Biochemist: Which surface of the target, a 50S ribosomal protein L7ae-like protein from Clostridia, does this nanobody cover?

Structural biologist: A largely hydrophobic helix, with a loop at one end and strands alongside. All the structures and binding effects here come from computation, not from measurement at the bench.

Biochemist: The target sequence is: MESLKTAKKVVGCKQTRRAIQEGRASVLFLADDADPMLTAPLALEATMQGIEIVRAPTMTALGRHCGISVSAACAAIVR

The starting nanobody is: QVQLQESGGGLVQAGGSLRLSCAASGTISIFNYMGWYRQAPGKERELVAGIRSSGSTKYADSVKSRFTISRDNAKNTVYLQMNSLKPEDTAVYYCAAVRLSGRISAYWGQGTQVTVSS

This is the structural model for those sequences.
């Protein structure tokens, strides 16, 4: 996988859901240690649209790959 | 291969009750998350209730205390007991299941109509 740090992206589950709903998301990232109540709805929607889902091992790692100083439960590469 | 089949929907008068069931077939896996969602005409699909494999639950504020989600892991089935139904509960109700271990897999059922008449 290419680095999220330089990709055009959205970070956070609210922004990620919006991007998926608007058809702008090409890849969805979900942290393995995030609450399934937050991440499962995104996985459901991504699957309906055929969006690739990629796992990150932790929210800390996903935040780091996104180039932010905080953890993240979800992110997406956008068009 | 995995299929989710909802049952128990229908027409009911306000104040009544319904029990929805959703059975997963084509797998023996226990899902990390199962849930019920609903979509009324012209509205976005919304969470009604979710349940983790551990048994812990979450509810939308609009259904709290009236609806109860439960699951039977041995039968790979999730239930929604809906009491004190209101016309605003009218929607298509969808079962959902997600496996988050290994390859992430997410499934939706076909939906069952619930109509609450005043």
């Amino acid at each position: 996988m290419e680095s999220l740090k330089t990709a055009k992206k959205v970070v956070g589950c609210k922004q990620t859901r919006r991007a998926i709903q608007e058809g702008r998301a090409s890849v969805l990232f979900l942290a393995d240690d995030a609450d399934p109540m937050l991440t499962a709805p995104l996985a459901l929607e991504a699957t309906m649209q055929g969006i690739e889902i990629v796992r990150a091992p932790t929210m800390t790692a996903l935040g780091r790959h996104c180039g932010i100083s905080v953890s993240a439960a979800c992110a997406a590469i956008v068009r | 291969q995995v299929q989710l089949q909802e049952s128990g929907g229908g027409l009911v008068q306000a104040g009544g009750s319904l029990r929805l069931s959703c059975a997963a077939s084509g797998t023996i896996s226990i899902f990390n998350y199962m849930g019920w969602y609903r979509q009324a005409p012209g509205k976005e699909r919304e969470l009604v209730a979710g349940i983790r494999s551990s048994g812990s639950t979450k509810y939308a504020d609009s259904v709290k205390s009236r609806f109860t989600i439960s699951r039977d892991n041995a039968k790979n089935t999730v239930y929604l007991q809906m009491n004190s139904l209101k016309p605003e509960d009218t929607a298509v109700y969808y079962c959902a299941a997600v496996r988050l271990s290994g390859r992430i897999s997410a499934y939706w059922g076909q939906g069952t109509q619930v109509t609450v008449s005043s």

Numbering is sequential along each chain, not an antibody scheme. Each step mutates the nanobody and is compared with the best design so far. What does Thr57Leu/Ser101Thr do?

Structural biologist: Thr57 in CDR2 grazes the target's Met37, and Ser101 in CDR3 grazes the target's Arg55. The pair is disfavored by the calculation. Both replacements remain just as peripheral, so the contacts don't explain why.

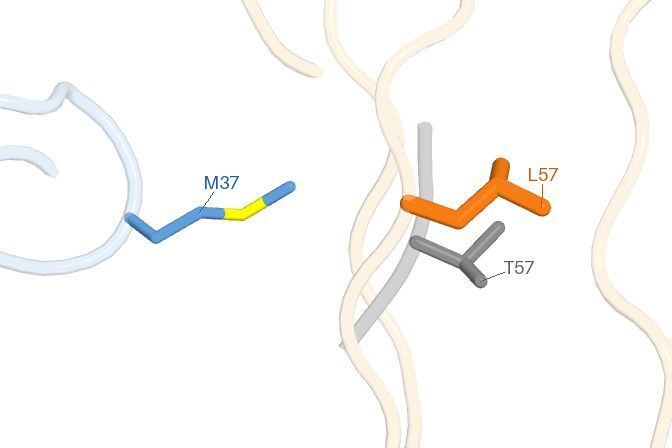
Thr57Leu near the target's Met37, with old side chains gray, new ones orange and target residues blue. In every panel, a dashed line is a polar contact in that particular model; the discussion ignores those that don't recur across predictions.

Biochemist: What about Gly50Asn/Ala96Gly?

Structural biologist: Gly50 in CDR2 brushes the target's Met37, while Ala96 in CDR3 rests against its Leu44. The predicted loss is large, and the variant cannot be placed reliably. Asparagine might crowd a tight spot, or glycine might remove useful packing.

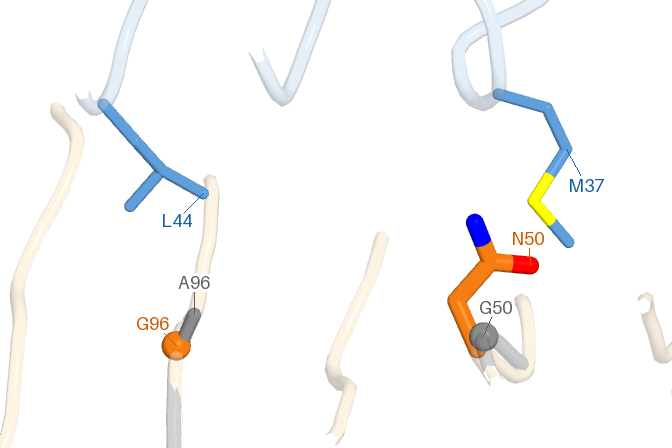
Gly50Asn/Ala96Gly laid onto the earlier design's pose, with the target's Met37 and Leu44.

Biochemist: And Ser101Gly/Gly102Ser, which swaps two neighbors?

Structural biologist: Ser101 is marginal, but the Gly102 backbone hydrogen-bonds to the target's Arg55. Swapping them is predicted to be damaging. The bond moves with the glycine to position 101, and Ser102 only skims Arg55, perhaps reflecting a less suitable loop shape.

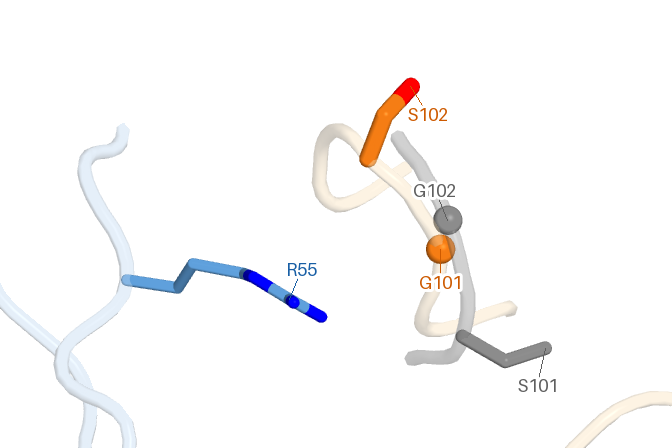
Ser101Gly/Gly102Ser beside the target's Arg55.

Biochemist: How does Gly102Leu fare alone?

Structural biologist: It replaces that same backbone partner of Arg55, and the calculation disfavors it. No dependable binding arrangement emerges, so I can only infer that a bulky side chain is awkward here.

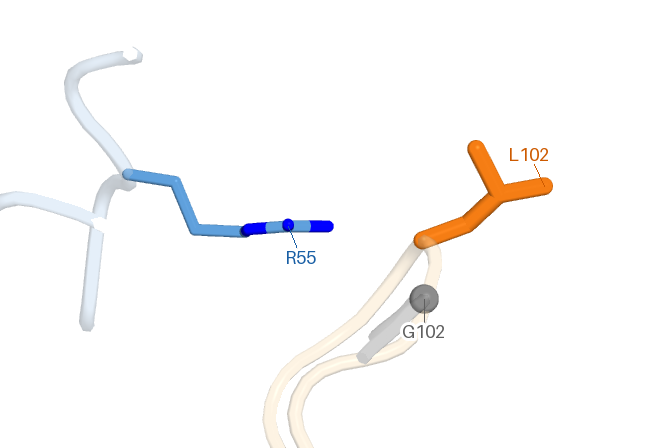
Gly102Leu with the target's Arg55.

Biochemist: What happens with Tyr33Trp/Ser56Asn?

Structural biologist: Tyr33 in CDR1 lies against the target's Met37 and Ala40, and Ser56 in CDR2 just reaches Met37. Together they give a predicted loss. Trp33 adds the target's Leu44 and the binder's Ile104 gains Leu30, while Asn56 has no consistent partner. Extra contact evidently isn't enough, but neither mutation can be singled out.

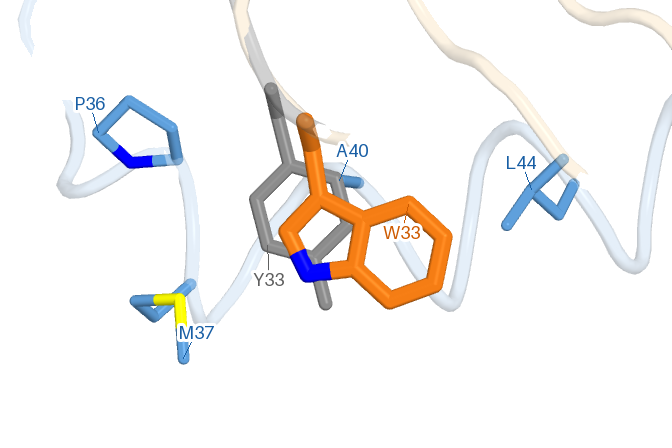
Tyr33Trp with the target's Pro36, Met37, Ala40 and Leu44.

Biochemist: The starting design still stands, then. What about Arg52Gln/Ser101Thr?

Structural biologist: Arg52 in CDR2 forms a salt bridge with the target's Asp35 and leans on Met37, while Ser101 skirts Arg55. The combination is favored by the calculation and becomes the best design so far. Gln52 hydrogen-bonds to Asp35, keeps Met37 and adds Pro36, whereas Thr101 stays marginal. A shorter, neutral side chain may suit this nonpolar patch, though the pair shares the credit.

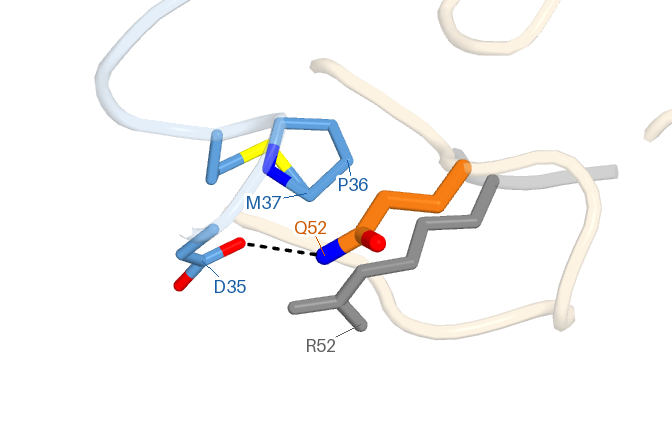
Arg52Gln with the target's Asp35, Pro36 and Met37.

Biochemist: With both carried forward, what does Gly102His do?

Structural biologist: Gly102 still offers its backbone to the target's Arg55. Histidine brings a predicted loss. The hydrogen bond survives, so the contacts leave this unexplained, although bulk may again be costly.

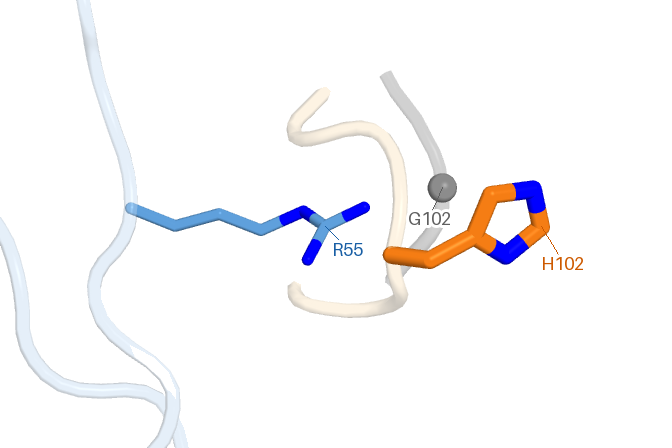
Gly102His next to the target's Arg55.

Biochemist: And Tyr33Trp by itself?

Structural biologist: Tyr33 covers the target's Met37 and Ala40. This time the mutation is predicted to be advantageous, and it is kept. Trp33 holds both contacts and reaches Pro41, while the binder's Leu100 picks up Ala40. The broader ring probably covers the nonpolar helix face better. Its earlier showing could reflect Ser56Asn or the different residues at 52 and 101.

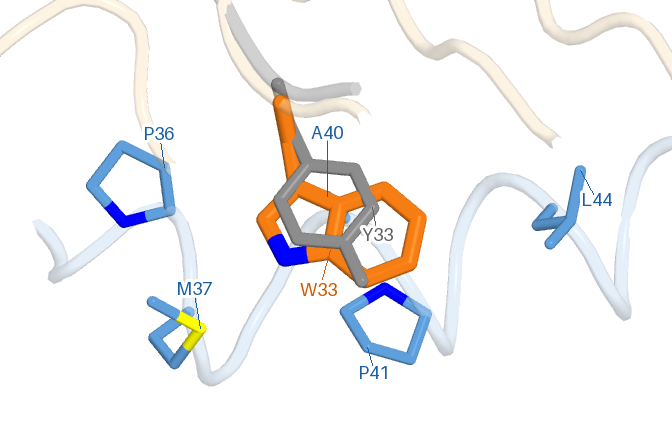
Tyr33Trp with the target's Pro36, Met37, Ala40, Pro41 and Leu44.

Biochemist: What comes of Asn32Asp/Gln52Val?

Structural biologist: Asn32 in CDR1 lightly touches the target's Pro36. Gln52 has its hydrogen bond to Asp35 and contacts Pro36 and Met37. The result is a predicted gain, so both join the best design so far. Asp32 remains at the edge, and Val52 keeps Pro36 and Met37 without the bond. Nonpolar fit may matter more than pairing with Asp35, but neither mutation is isolated.

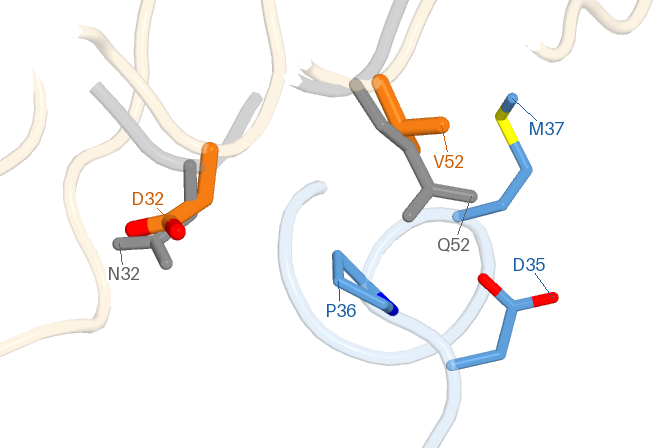
Asn32Asp/Gln52Val with the target's Asp35, Pro36 and Met37.

Biochemist: What about Ala106Gln?

Structural biologist: Ala106 in CDR3 sits against the target's Leu44 and Thr47. Glutamine is predicted to be tolerated, with no advantage, so alanine stays. Gln106 adds Ala43 and a hydrogen bond to Thr47, and the binder's Tyr37 bonds to the target's Glu45. However, the binder's Leu100 loses Ala40 and its Ile104 loses Ile53, so the changes may cancel.

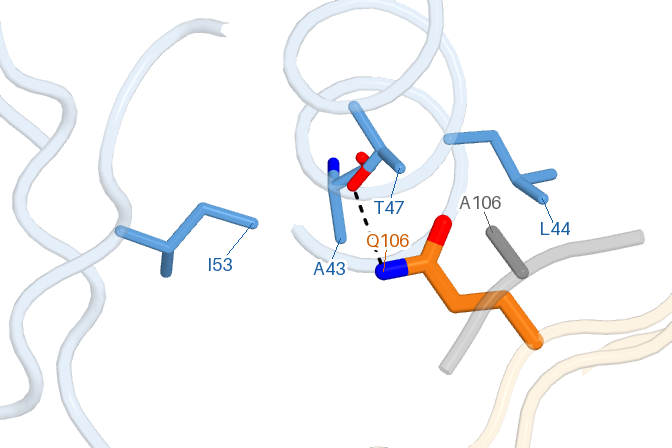
Ala106Gln with the target's Ala43, Leu44, Thr47 and Ile53.

Biochemist: How about Asp32Arg/Val98Ala?

Structural biologist: The binder's Asp32 grazes the target's Pro36, and Val98 in CDR3 nestles against Ala40 and Leu44. The calculation disfavors this pair. Arg32 meets Pro36 and hydrogen-bonds to the backbone of the target's own Asp32 and Ala34, but Ala98 loses Leu44 and hardly reaches Ala40. Other contacts shift, including the loss of a backbone bond from the binder's Leu100 to Arg55. New bonds at the rim may not repay weaker central packing.

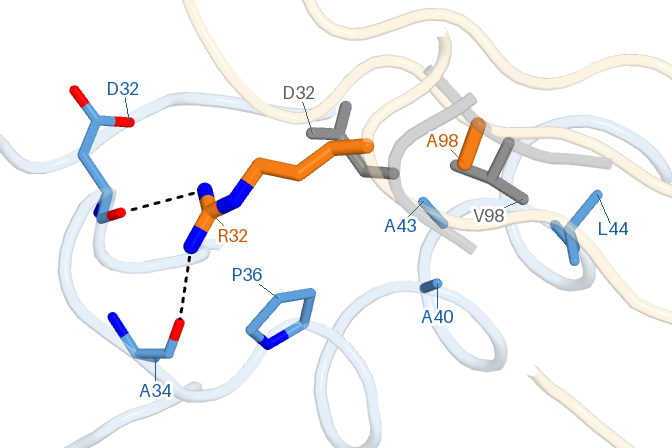
Asp32Arg/Val98Ala with the target's Asp32, Ala34, Pro36, Ala40, Ala43 and Leu44.

Biochemist: And Ser56Glu?

Structural biologist: Ser56 has only a glancing contact with the target's Met37. The prediction is essentially unchanged, and serine remains. Glu56 brings its negative charge near the target's Asp35, but solvent may soften the repulsion at this edge.

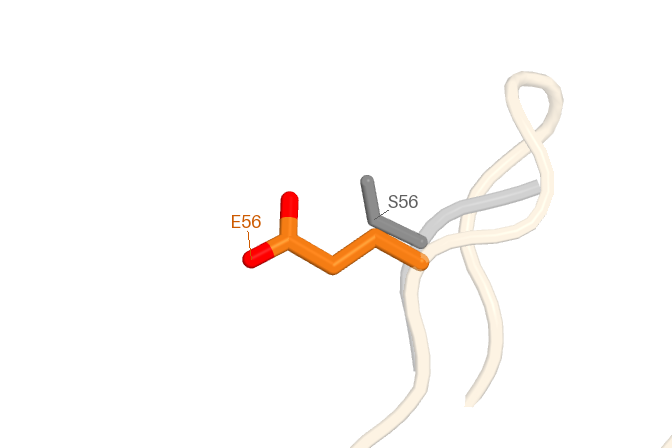
Ser56Glu, with no target residue close enough to be drawn.

Biochemist: What does Val52Thr/Ser56Asp do?

Structural biologist: Val52 contacts the target's Pro36 and Met37, with Ser56 at the fringe of Met37. The pair is neutral in the calculation and isn't adopted. Thr52 keeps Met37 but lets go of Pro36, and Asp56 stays peripheral. Threonine's similar shape probably preserves enough of valine's fit.

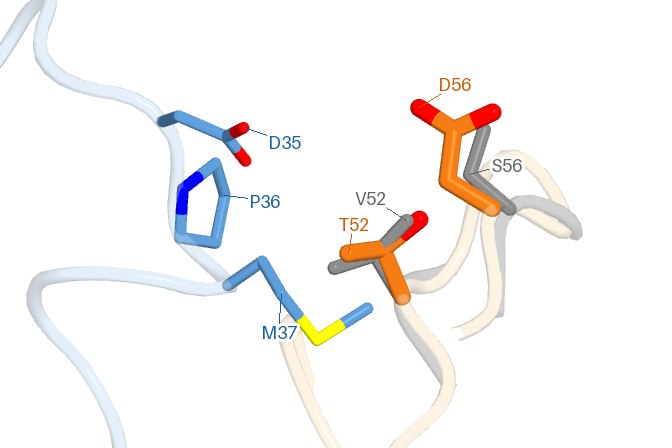
Val52Thr/Ser56Asp with the target's Asp35, Pro36 and Met37.

Biochemist: What about Asp32Met?

Structural biologist: The binder's Asp32 makes little contact with the target's Pro36. Methionine is predicted to be damaging. It actually settles more fully against Pro36, so the contacts don't account for the loss. A short polar residue may simply suit the rim better.

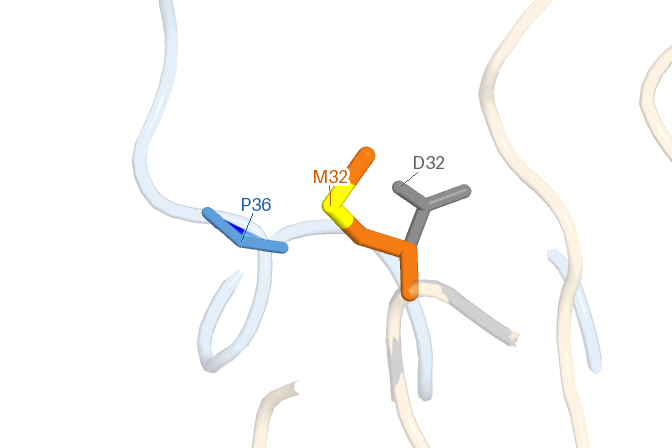
Asp32Met beside the target's Pro36.

Biochemist: How does Val98Asp/Gly102Arg turn out?

Structural biologist: Val98 lies against the target's Ala40 and Leu44, and Gly102 bonds to its Arg55. Here the predicted loss is large. Asp98 keeps only Ala40, and Arg102 loses the hydrogen bond. The binder's Ser105 bonds to Arg55, but its Ile104 leaves both Ile53 and Arg55. Putting a carboxylate on a hydrophobic surface and an arginine beside another arginine could each be costly.

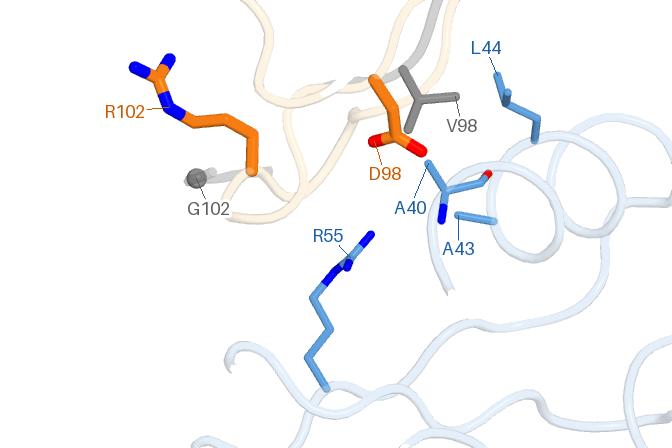
Val98Asp/Gly102Arg with the target's Ala40, Ala43, Leu44 and Arg55.

Biochemist: And Tyr107Phe?

Structural biologist: Tyr107 in CDR3 only skims the target's Leu44. The calculation sees no real difference, so tyrosine stays. Phe107 is equally remote, suggesting that the hydroxyl contributes little.

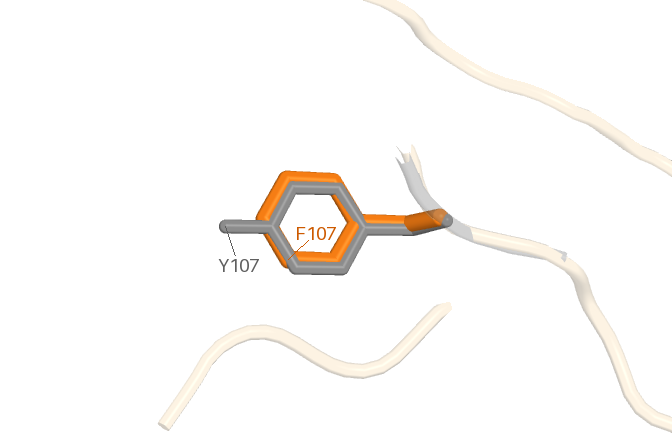
Tyr107Phe, with no target residue near enough to be drawn.

Biochemist: What happens with Gly102Pro?

Structural biologist: Again this replaces the glycine whose backbone binds the target's Arg55. Proline is predicted to be tolerated, though without a gain, and isn't kept. The hydrogen bond persists, while the binder's Ile104 gains Ala43 and its Leu100 loses Ala40. So glycine's flexibility seems dispensable, and a compact ring may fit where projecting side chains fare poorly.

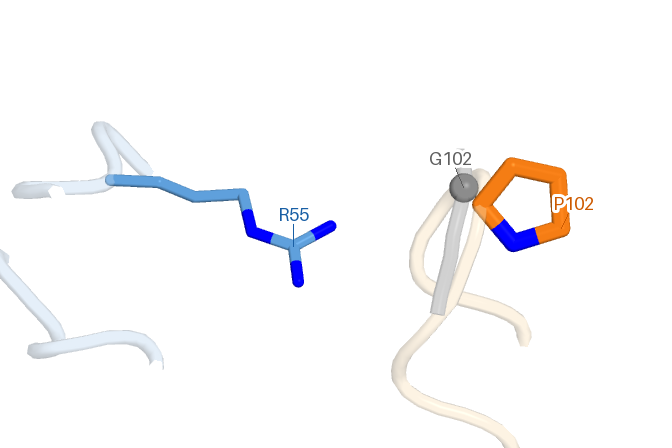
Gly102Pro with the target's Arg55.

Biochemist: What about Ile104Val?

Structural biologist: Ile104 in CDR3 rests on the target's strand residues Ile53 and Arg55. The predicted effect is negligible, and isoleucine stays. Val104 retains both contacts, so the extra carbon appears unnecessary.

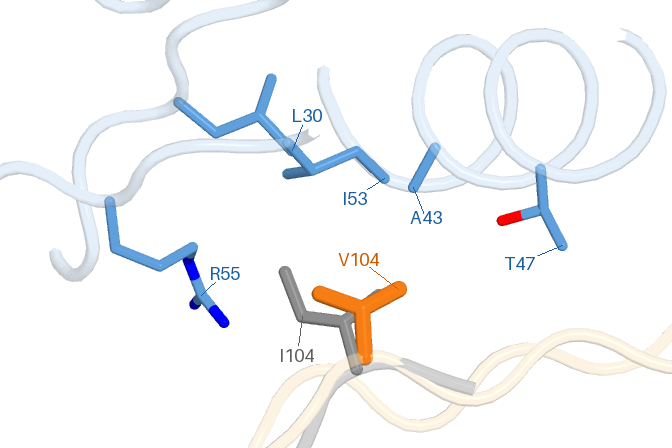
Ile104Val with the target's Leu30, Ala43, Thr47, Ile53 and Arg55.

Biochemist: Which design is best overall?

Structural biologist: The one carrying Asn32Asp/Tyr33Trp/Arg52Val/Ser101Thr. The calculation strongly favors it over the start and models its interface with confidence.

Its sequence is: QVQLQESGGGLVQAGGSLRLSCAASGTISIFDWMGWYRQAPGKERELVAGIVSSGSTKYADSVKSRFTISRDNAKNTVYLQMNSLKPEDTAVYYCAAVRLTGRISAYWGQGTQVTVSS

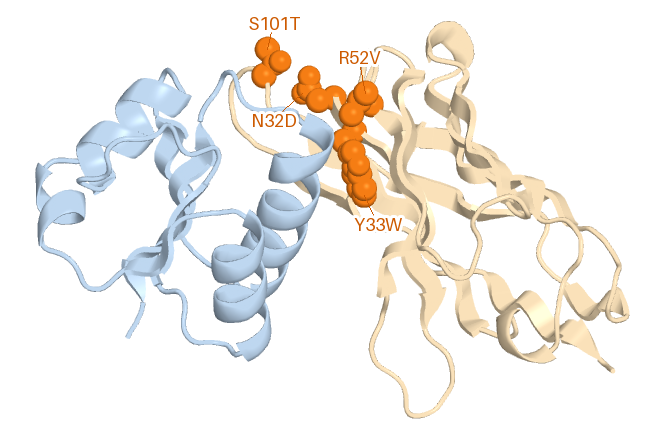
The whole final complex, with the target pale blue, the binder pale orange and side chains that differ from the start as orange spheres.

Biochemist: So what does this target want from a binder?

Structural biologist: The predictions favor nonpolar coverage of its helix. The binder's Trp33 spreads over the target's Met37, Ala40 and Pro41, the only gain traced to a single mutation. A small uncharged residue such as Val52 suits Pro36 and Met37, with no apparent need for a salt bridge to Asp35. The binder's Val98 and Leu100 cover Ala40, and its Tyr37, Ala96, Val98, Ala106 and Trp108 surround the target's Leu44.

On the strand side, the predictions favor isoleucine or valine at binder position 104 against Ile53, and backbone hydrogen bonds to Arg55 from positions 100 and 102, with glycine or proline at 102. They argue against projecting side chains at 102 and methionine at 32. Shrinking or charging Val98, and altering Gly50 and Ala96, also look risky, though that evidence comes only from paired mutations. Added contacts at the rim appear to be worth less than keeping the hydrophobic center well fitted.